Q: A phenylalanine sits on a helix of the target, the bacterial UPF0235 protein EPO02_10025, with charged residues close by. What holds an antibody Fv against that patch?

The target sequence is: MAGKAAARPQATLSVRVQPRASRNEVAGLVGDQLKIKLTAPPVEGEANDACLKFLADLLDLAPSRLEILRGEHSRTKLIRITGLTQAEVTALLAKNV

The starting Fv is: VH: QVQLVQSGAEVKKPGSSVKVSCKASGGLSDIRILSWVRQAPGQGLEWMGWIKISINQKNYAQKFQGRVIITADESSNTAYMELNSLKSEDTAVYYCAKLDFTPRDEDSPNNIRALPIWGQGTMVTVSS VL: DIVLTQTPLSLPVSLGDQASISCRSSQSLLDSDGNTYLHWYLQKPGQSPKLLIYKVSNRDSGVPDRFSGSGSGTDFTLKISRVEAEDLGVYFCSQITSNLRTTFGAGTKLELK

The two are predicted to dock like this:
């Protein structure tokens, strides 16, 4: 096949953040929403950076593959994941949550 | 280069618990995943589980599920393995080891997934 | 769980001999990422295991070139071209799955005749 790149798959993940927790950890998966605890304070930039780092570690992805699509100012965030299909994200969550 | 220094030998009675510590002298920041492996006298190596330190995610071998608790304290650069309900067959040297694991990059992750760095081991003897 | 079968379990040698140790897995170790996560460790008496070979054939830093690894799929071999006294001990192969679950072979004791 010629080296023309196919568009990278993309997926989304809804995340609910509990800031100022005693440790970073998964708190649960309810439906398609991942609940996580972060030690980061509820200061907007810090919580967002901590959330993206947490998800990168959970999914074993480079942080550059993750971005917040919605909810930068909210505890509920919608995350875009580049390089994985929705089915792959669902499978990774089932393994790791 | 990180070094893993473990707590000293312990003698325990059946039914009790042991908590072995593993301190990373270069800090836990360079260790994404810390594994625990044991070796009974004269026997082979047996993987017990690991912790992904930054997210407190754990994975235990089925044999130890329900008896082992692996934790980490980043502020003290120390990880712990606690084994409960000890039996004589739990007599072993317990090792912590760094798993060399690199997150997926786009095209060619140079992922090794080996254990290049081990603690010195902690002898735990379980006897009545 | 993936079972790794090492042969022989004991390998008596003289210094200067060539040694060969086999590791066979119950299923292919070829990962979906194209890598084969089959590793070799040496444990000398009273010491922690030391990584020798990672991903079938790659020598870890400081490992002499008399050690070589080969194989694919389910069959793997560690060779020592000229055994030295410092090579004596127990050799373990290991594998790790995509969800990072490790198993070890039972070990091969390399010892003097």
């Amino acid at each position: 096949m010629a080296g023309k790149a196919a568009a990278r798959p993309q997926a989304t993940l809804s995340v609910r953040v509990q800031p100022r927790a005693s440790r970073n950890e998964v708190a649960g998966l309810v439906g398609d929403q991942l609940k996580i605890k972060l030690t980061a304070p509820p200061v907007e930039g810090e919580a967002n950076d901590a959330c993206l780092k947490f998800l990168a570690d959970l999914l074993d992805l480079a942080p550059s593959r993750l971005e917040i699509l919605r909810g930068e100012h909210s505890r509920t965030k919608l995350i875009r994941i580049t390089g994985l299909t929705q089915a792959e994200v669902t499978a990774l969550l089932a393994k790791n949550v | 280069q990180v070094q893993l220094v473990q707590s000293g030998a312990e003698v325990k009675k059946p039914g009790s618990s042991v908590k072995v510590s593993c301190k990373a002298s270069g800090g836990l920041s360079d260790i994404r995943i810390l594994s625990w492996v044991r070796q009974a006298p004269g026997q082979g190596l047996e993987w017990m589980g690991w912790i992904k330190i930054s997210i407190n995610q754990k994975n235990y071998a089925q044999k130890f599920q329900g008896r082992v608790i692996i934790t980490a304290d980043e502020s003290s650069n120390t990880a712990y393995m606690e084994l409960n309900s000890l039996k004589s067959e739990d007599t072993a040297v317990y090792y912590c080891a760094k798993l060399d694991f690199t997150p997926r990059d786009e095209d060619s992750p140079n992922n090794i997934r080996a254990l290049p760095i081990w603690g010195q081991g902690t002898m735990v003897t379980v006897s009545s | 769980d993936i079972v790794l079968t090492q042969t022989p379990l004991s390998l008596p040698v003289s210094l200067g001999d060539q040694a060969s140790i086999s590791c066979r897995s119950s299923q292919s170790l070829l990962d979906s990422d194209g890598n084969t996560y089959l590793h070799w460790y040496l444990q000398k008496p009273g010491q922690s295991p030391k990584l020798l070979i990672y991903k079938v054939s790659n020598r870890d830093s400081g490992v002499p070139d008399r050690f070589s690894g080969s194989g694919s799929g389910t069959d793997f071999t560690l060779k020592i071209s000229r055994v030295e006294a410092e090579d004596l001990g127990v050799y373990f192969c290991s594998q790790i799955t995509s969800n990072l679950r490790t198993t070890f072979g039972a070990g091969t004791k390399l010892e003097l005749k």

A: All structures and binding effects here are computed, so they are presumably reasonable guesses rather than measurements. Numbering is sequential along each chain. HC and LC mark the antibody's heavy and light chains, and unmarked residues are the target's. Initially, HC CDR2 lies against the helix carrying Phe54 and Asp57, while HC CDR3 follows the loop from Asp60 to Ala62.

Q: HC Ile55 rests against Phe54, Asp57 and Leu58, while HC Asn110 has no lasting contact. What is the expected effect of HC I55V with N110D?

A: Binding is expected to stay about the same, so the start remains the current lead. Valine reaches the same neighbours, HC Asp110 stays disengaged, and HC Lys52 adds a hydrogen bond to the Leu58 backbone. A slightly smaller hydrophobic side chain seems sufficient.

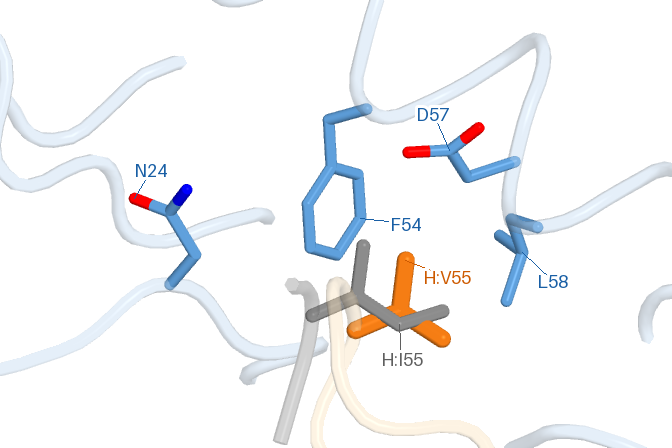
HC I55V beside Phe54, Asp57 and Leu58, with the old side chain gray, the new one orange and target residues blue. In every panel, a dashed line is a polar contact in that particular model; the text follows the consensus of the predictions, so the two can differ.

Q: HC Ser54 hydrogen-bonds to Asp57 and, through its backbone, to Asn24. Is HC S54Y a help or a hindrance?

A: A large predicted help, and this mutant becomes the current lead. Tyrosine keeps the backbone bond and lies against Asn24, Lys53 and Phe54. Its ring probably covers surface that serine cannot, outweighing the lost Asp57 bond and a looser hold of HC Gln57 on Asn96.

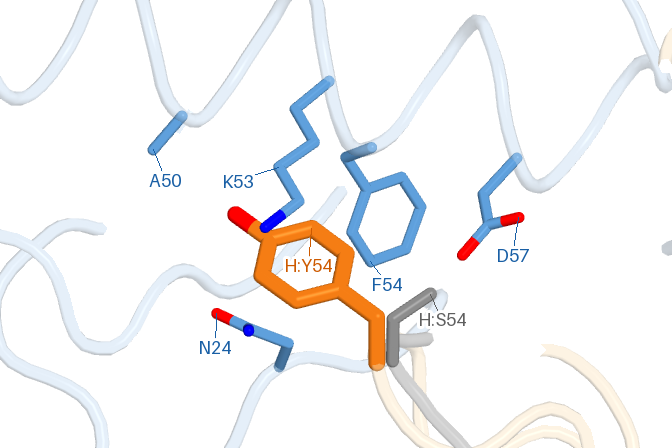
HC S54Y among Asn24, Lys53, Phe54 and Asp57.

Q: HC Arg32 pairs with Asp57, HC Ile55 sits on the helix, HC Asn56 grazes Arg23 to Glu25, and HC Pro103 touches Leu61. Do HC R32N, I55N, N56D and P103Y raise or lower predicted binding?

A: They lower predicted binding sharply, and no reliable pose emerges. Removing a salt bridge and making a hydrophobic contact polar could both hurt, but the edits cannot be separated.

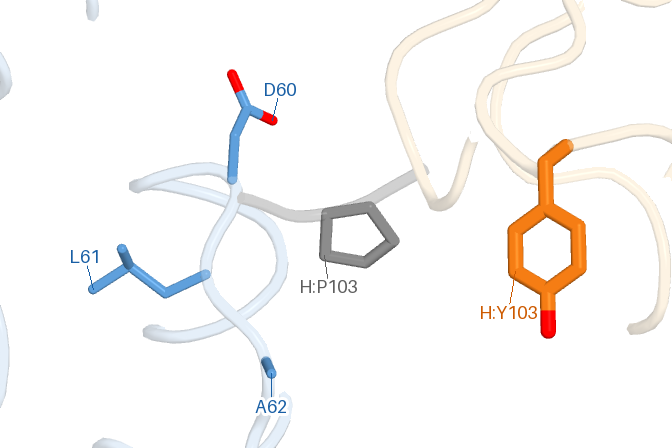
HC P103Y overlaid on the earlier pose, near Asp60, Leu61 and Ala62.

Q: HC Lys52 binds Asp60 and the Asp57 backbone, HC Tyr54 covers Phe54, HC Asp105's backbone bonds to Arg65, and LC Ser98 bonds to Lys95. Good or bad: HC K52L, Y54N and D105N with LC S98R?

A: Very bad, by prediction. The antibody docks differently: HC Leu52 meets Glu88 and Leu92, HC Asn54 bonds to the Gly83 backbone, HC Asn105 disengages, and LC Arg98 only brushes the target. Losing both charge and ring may unseat CDR2.

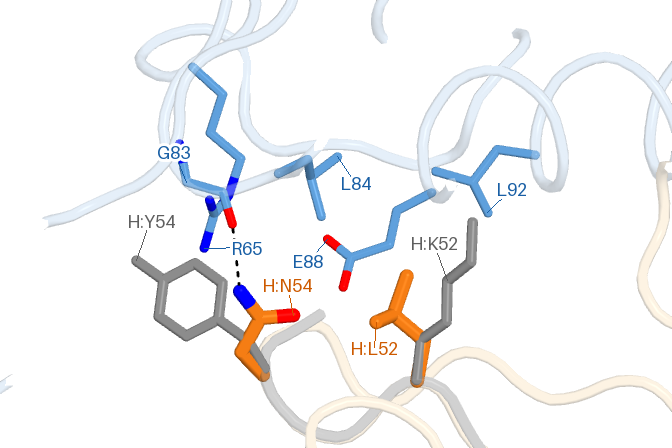
HC Y54N and K52L near Gly83, Glu88 and Leu92, with the old binder overlaid on the new pose.

Q: HC Arg104 bonds backbone to backbone with Asp60 and Ala62, touches Leu61 and lies near the like-charged Arg65. Is HC R104D, alongside K52L, N56Y and P103Y, predicted to bind more tightly and so be worth synthesizing?

A: No, it is predicted to bind far worse, and its placement is uncertain. Removing HC Lys52's salt bridge while adding an acid near Asp60 is a plausible cause.

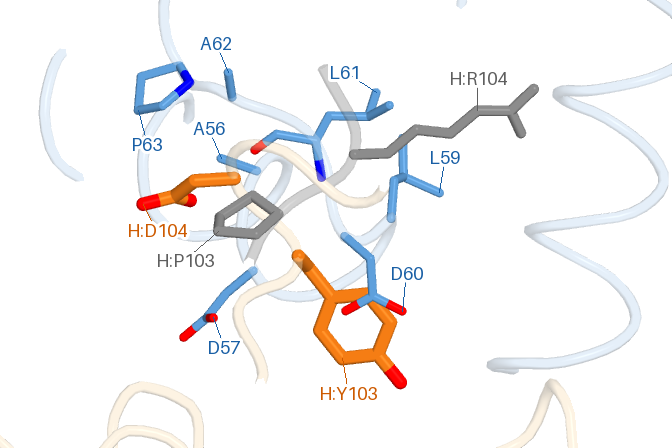
HC R104D and P103Y overlaid on the earlier pose, near Asp57, Asp60 and Leu61.

Q: What should HC Y54D with R104I do, replacing the ring on Phe54 and the arginine along the Asp60 loop?

A: It is expected to diminish binding greatly, with no dependable pose. Aspartate would offer little packing and bring negative charge near Asp57, though the isoleucine's share is unresolved.

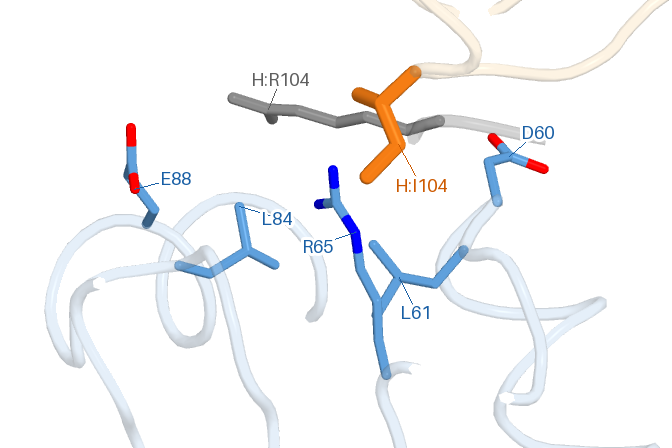
HC R104I overlaid on the earlier pose, near Asp60, Leu61 and Arg65.

Q: HC Glu106 forms a salt bridge with Arg8, as HC Arg32 does with Asp57. What is the verdict on HC R32L and E106R, plus Y54D and I55V on the helix?

A: A severe predicted hindrance, without a settled arrangement. Valine was tolerated earlier, so suspicion falls on the missing ring and the disrupted charge pairs.

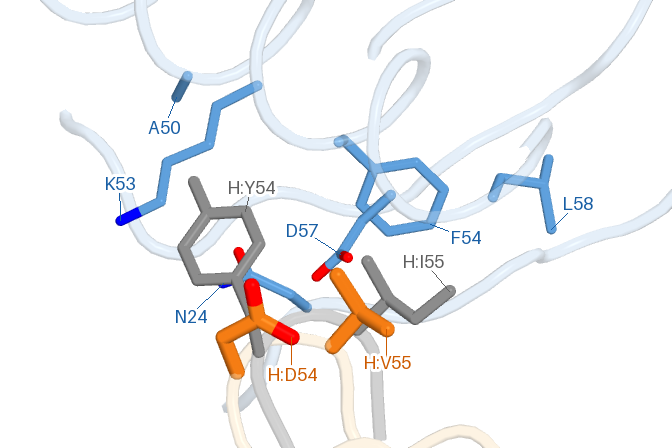
HC Y54D and I55V overlaid on the earlier pose, near Lys53, Phe54 and Asp57.

Q: HC Phe101 leans on Asp60. Does HC F101R raise or lower modelled binding when joined by Y54K at Phe54, N56E near Glu25 and D105Y at Arg65?

A: Predicted binding falls steeply, and the complex has no trustworthy pose. Losing the HC Tyr54 ring may contribute, but no edit can be blamed alone.

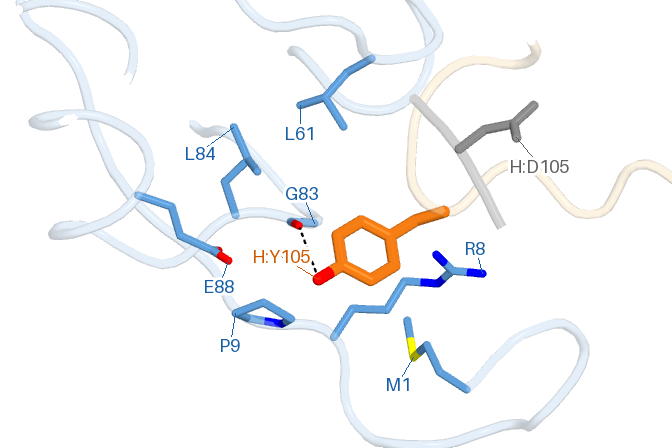
HC D105Y with Arg8, Leu61, Leu84 and Glu88.

Q: Good or bad: HC Y54R alone, where tyrosine touches Asn24, Lys53 and Phe54?

A: Very bad in the model. Arginine keeps the Asn24 backbone bond, touches Lys53 and forms a salt bridge with Asp57, but stops packing against Asn24 and Phe54. Elsewhere, HC Asp105 pairs with Arg65 and HC Glu106 loses its Arg8 bridge. A complementary charge apparently cannot replace the ring's fit.

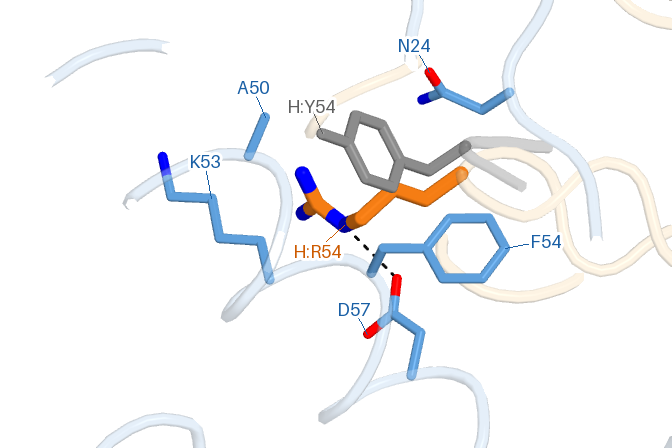
HC Y54R among Asn24, Lys53, Phe54 and Asp57.

Q: Is HC Y54V with LC S98T worth making, changing the contacts with Phe54 and Lys95?

A: No, it is expected to bind much worse, and no convincing pose appears. Threonine retains a hydroxyl, so valine's short reach is the likelier problem.

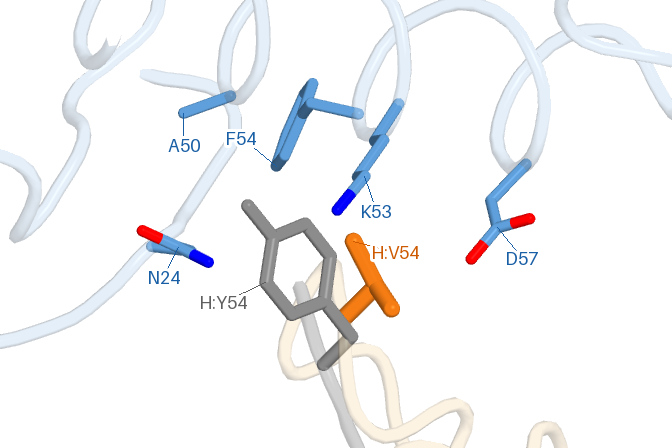
HC Y54V near Asn24, Lys53 and Phe54.

Q: What is expected of HC I55E, where isoleucine nestles against Phe54, Asp57 and Leu58?

A: A large loss of binding is expected, and the pose becomes unreliable. This edit acts alone, probably by forcing a carboxylate against hydrophobic side chains and an existing acid.

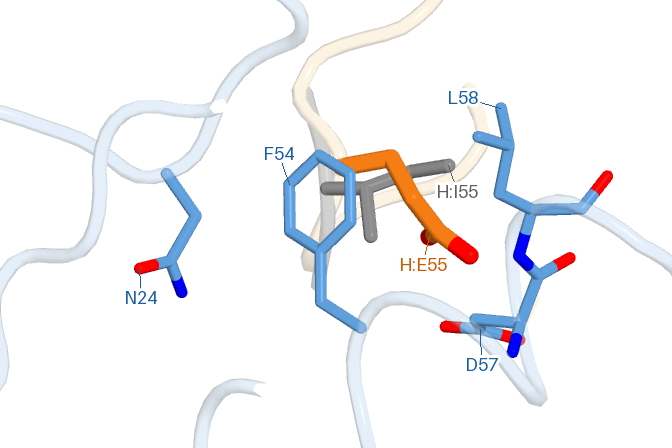
HC I55E overlaid on the earlier pose, beside Phe54, Asp57 and Leu58.

Q: HC Ile53 and HC Pro116 make no sustained contact. Do HC I53P and P116A, with Y54S and I55V on the helix, help or hinder?

A: They are predicted to hinder considerably. Valine keeps its neighbours, and the new proline and alanine remain out of contact. Serine regains Asp57 but loses the tyrosine's packing and backbone bond, which likely explains much of the drop.

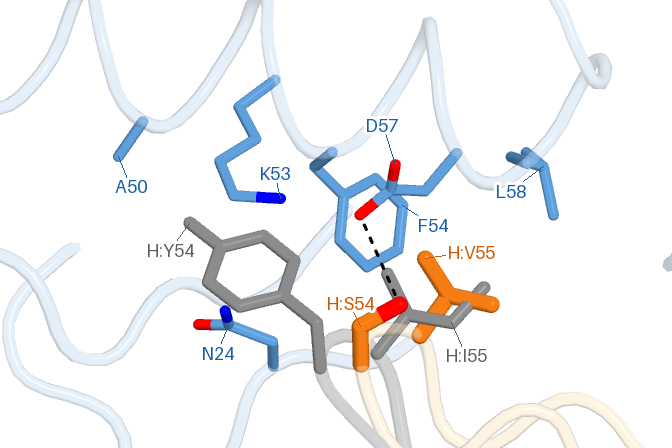
HC I55V and Y54S near Asn24, Phe54, Asp57 and Leu58.

Q: Does computed binding rise or fall with HC Y54S at Phe54, F101I and R104L at Asp60, and E106D at Arg8?

A: It falls a long way in the prediction. Serine bonds to Asp57, and HC Ile101 and HC Leu104 still meet Asp60, but the Ala62 bond and Arg8 bridge vanish. HC Gln57 shifts its grip on Asn96, and LC Asn99 touches Lys95. The absent ring is again a likely cause.

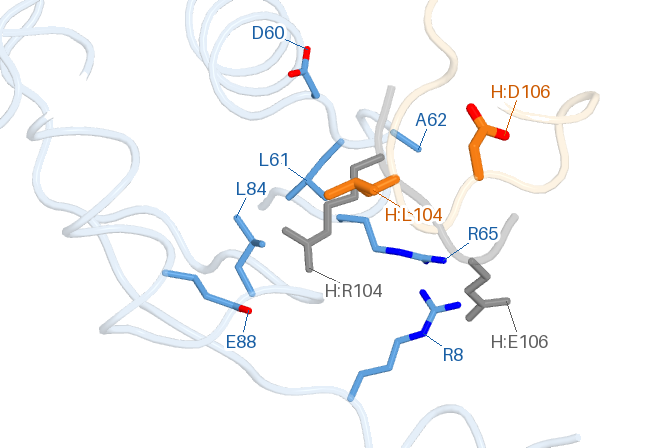
HC R104L and E106D with Arg8, Asp60, Leu61 and Arg65.

Q: Good or bad: HC Y54L and I55H on the helix, with F101Y at Asp60 and P103F at Leu61?

A: Predicted to be very bad. HC Leu54 touches Phe54 and Asp57, HC His55 bonds to Asp57, HC Tyr101 bonds to Asp60, and HC Phe103 spans Asp60 to Pro63. HC Arg32 also gains bonds. However, HC Lys52 lets go of Asp57 and Asp60, and the bonds to Asn24 and Asn96 disappear, perhaps outweighing those gains.

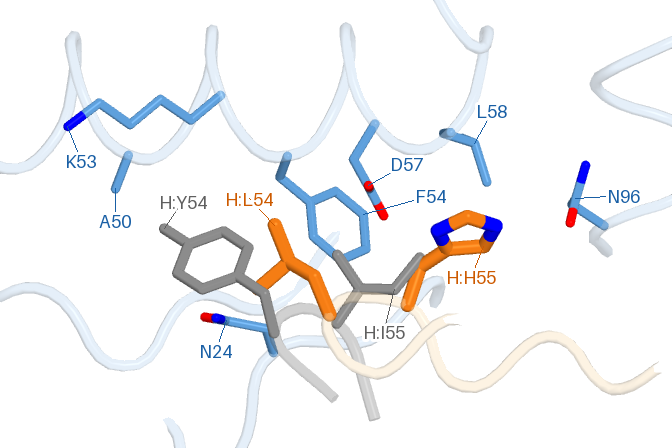
HC I55H and Y54L near Asn24, Phe54, Asp57 and Leu58.

Q: Is a mutant worth synthesizing with HC K52D and F101I at Asp60, Y54F at Phe54, and D105Y at Arg65?

A: No, far weaker binding is predicted, with no secure pose. Aspartate would turn a salt bridge into repulsion, so this says little about whether phenylalanine could replace tyrosine.

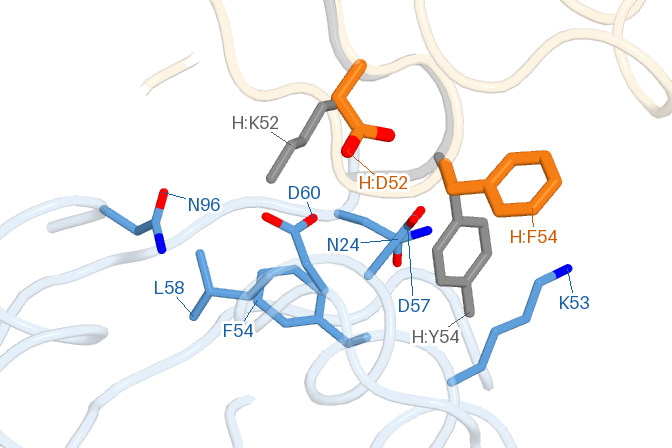
HC Y54F and K52D overlaid on the earlier pose, near Phe54, Asp57 and Asp60.

Q: HC Gln57 bonds to the Asn96 backbone, while LC Leu100 holds nothing consistently. What is the expected effect of HC Q57K with LC L100K?

A: They are expected to enhance binding, and this becomes the current lead. HC Lys57 keeps the bond and also lies against Asn96, while LC Lys100 forms a salt bridge with Asp60. Added charge complementarity is a plausible reason, though either edit could contribute.

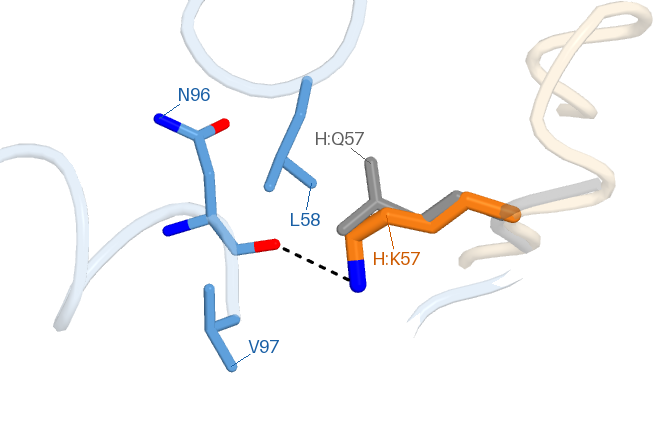
HC Q57K near Leu58, Asn96 and Val97.

Q: HC Asn56 skims Arg23 and Asn24, HC Pro103 touches Leu61, HC Arg104 binds the loop's backbone, and HC Glu106 pairs with Arg8. Are HC N56Y, P103F, R104L and E106N a help or a hindrance?

A: A predicted help, making this the current lead. HC Tyr56 rests on Arg23, HC Phe103 covers Asp60 to Pro63, and HC Leu104 lies against Asp60, keeping that backbone bond. The Ala62 and Arg8 links go, but HC Asp105 forms a salt bridge with Arg65. Broader packing and less positive charge near Arg65 may explain the shared gain.

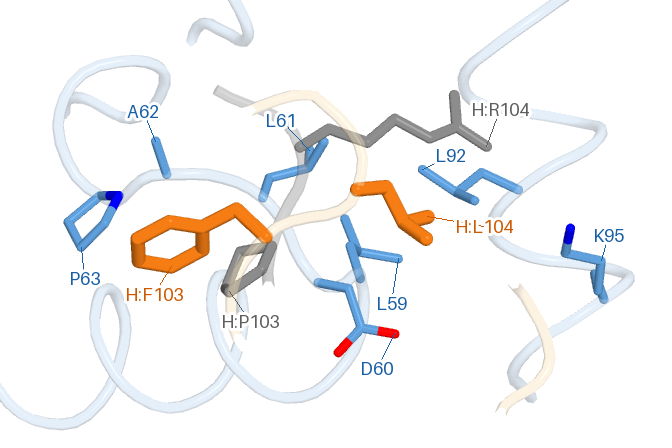
HC P103F and R104L along Asp60, Leu61, Ala62 and Pro63.

Q: HC Leu104 touches Asp60 and bonds to its backbone. Is HC L104I expected to raise, lower or preserve binding?

A: It roughly preserves predicted binding, so the current lead stays. Isoleucine makes the same contacts, as might be expected when the hydrogen bond comes from the backbone.

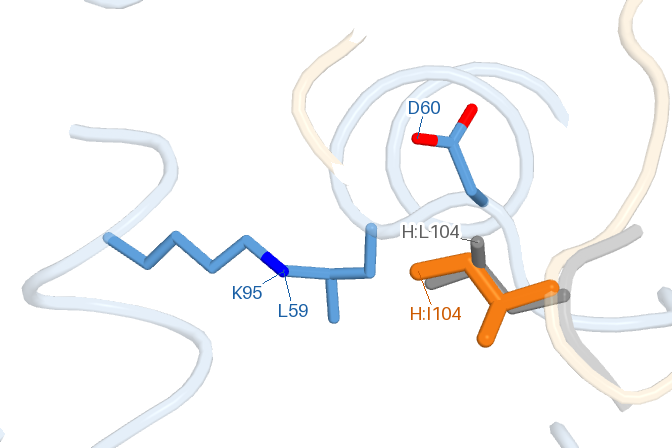
HC L104I near Leu59, Asp60 and Lys95.

Q: Which design comes out best overall?

A: The one carrying HC S54Y, N56Y, Q57K, P103F, R104L and E106N with LC L100K. Its predicted binding is far better than the start's, and its interface is confidently modelled.

Its sequence is: VH: QVQLVQSGAEVKKPGSSVKVSCKASGGLSDIRILSWVRQAPGQGLEWMGWIKIYIYKKNYAQKFQGRVIITADESSNTAYMELNSLKSEDTAVYYCAKLDFTFLDNDSPNNIRALPIWGQGTMVTVSS VL: DIVLTQTPLSLPVSLGDQASISCRSSQSLLDSDGNTYLHWYLQKPGQSPKLLIYKVSNRDSGVPDRFSGSGSGTDFTLKISRVEAEDLGVYFCSQITSNKRTTFGAGTKLELK

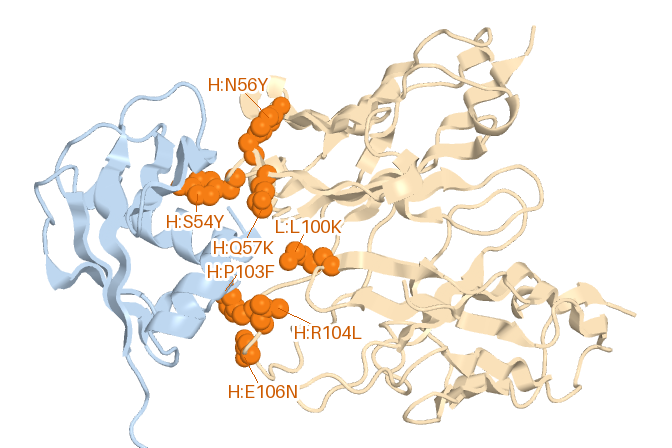
The final complex, with the target pale blue, the binder pale orange and side chains differing from the start as orange spheres.

Q: What does this target want from a binder?

A: The predictions favor tyrosine at HC 54, lying against Asn24, Lys53 and Phe54 and, in the final model, bonding to the Ala50 backbone. Beside it, HC 55 suits a branched hydrophobic side chain against Phe54 and Leu58. The acidic pair Asp57 and Asp60 favors positive partners: HC Arg32, HC Lys52 and LC Lys100.

Around that core, the models favor HC Phe103 along the loop, leucine or isoleucine at HC 104, HC Asp105 facing Arg65, HC Tyr56 on Arg23 and HC Lys57 by Asn96, although these are supported only in combination. They argue most directly against arginine or serine at HC 54 and glutamate at HC 55, and more tentatively against removing the positive charges facing Asp57 and Asp60.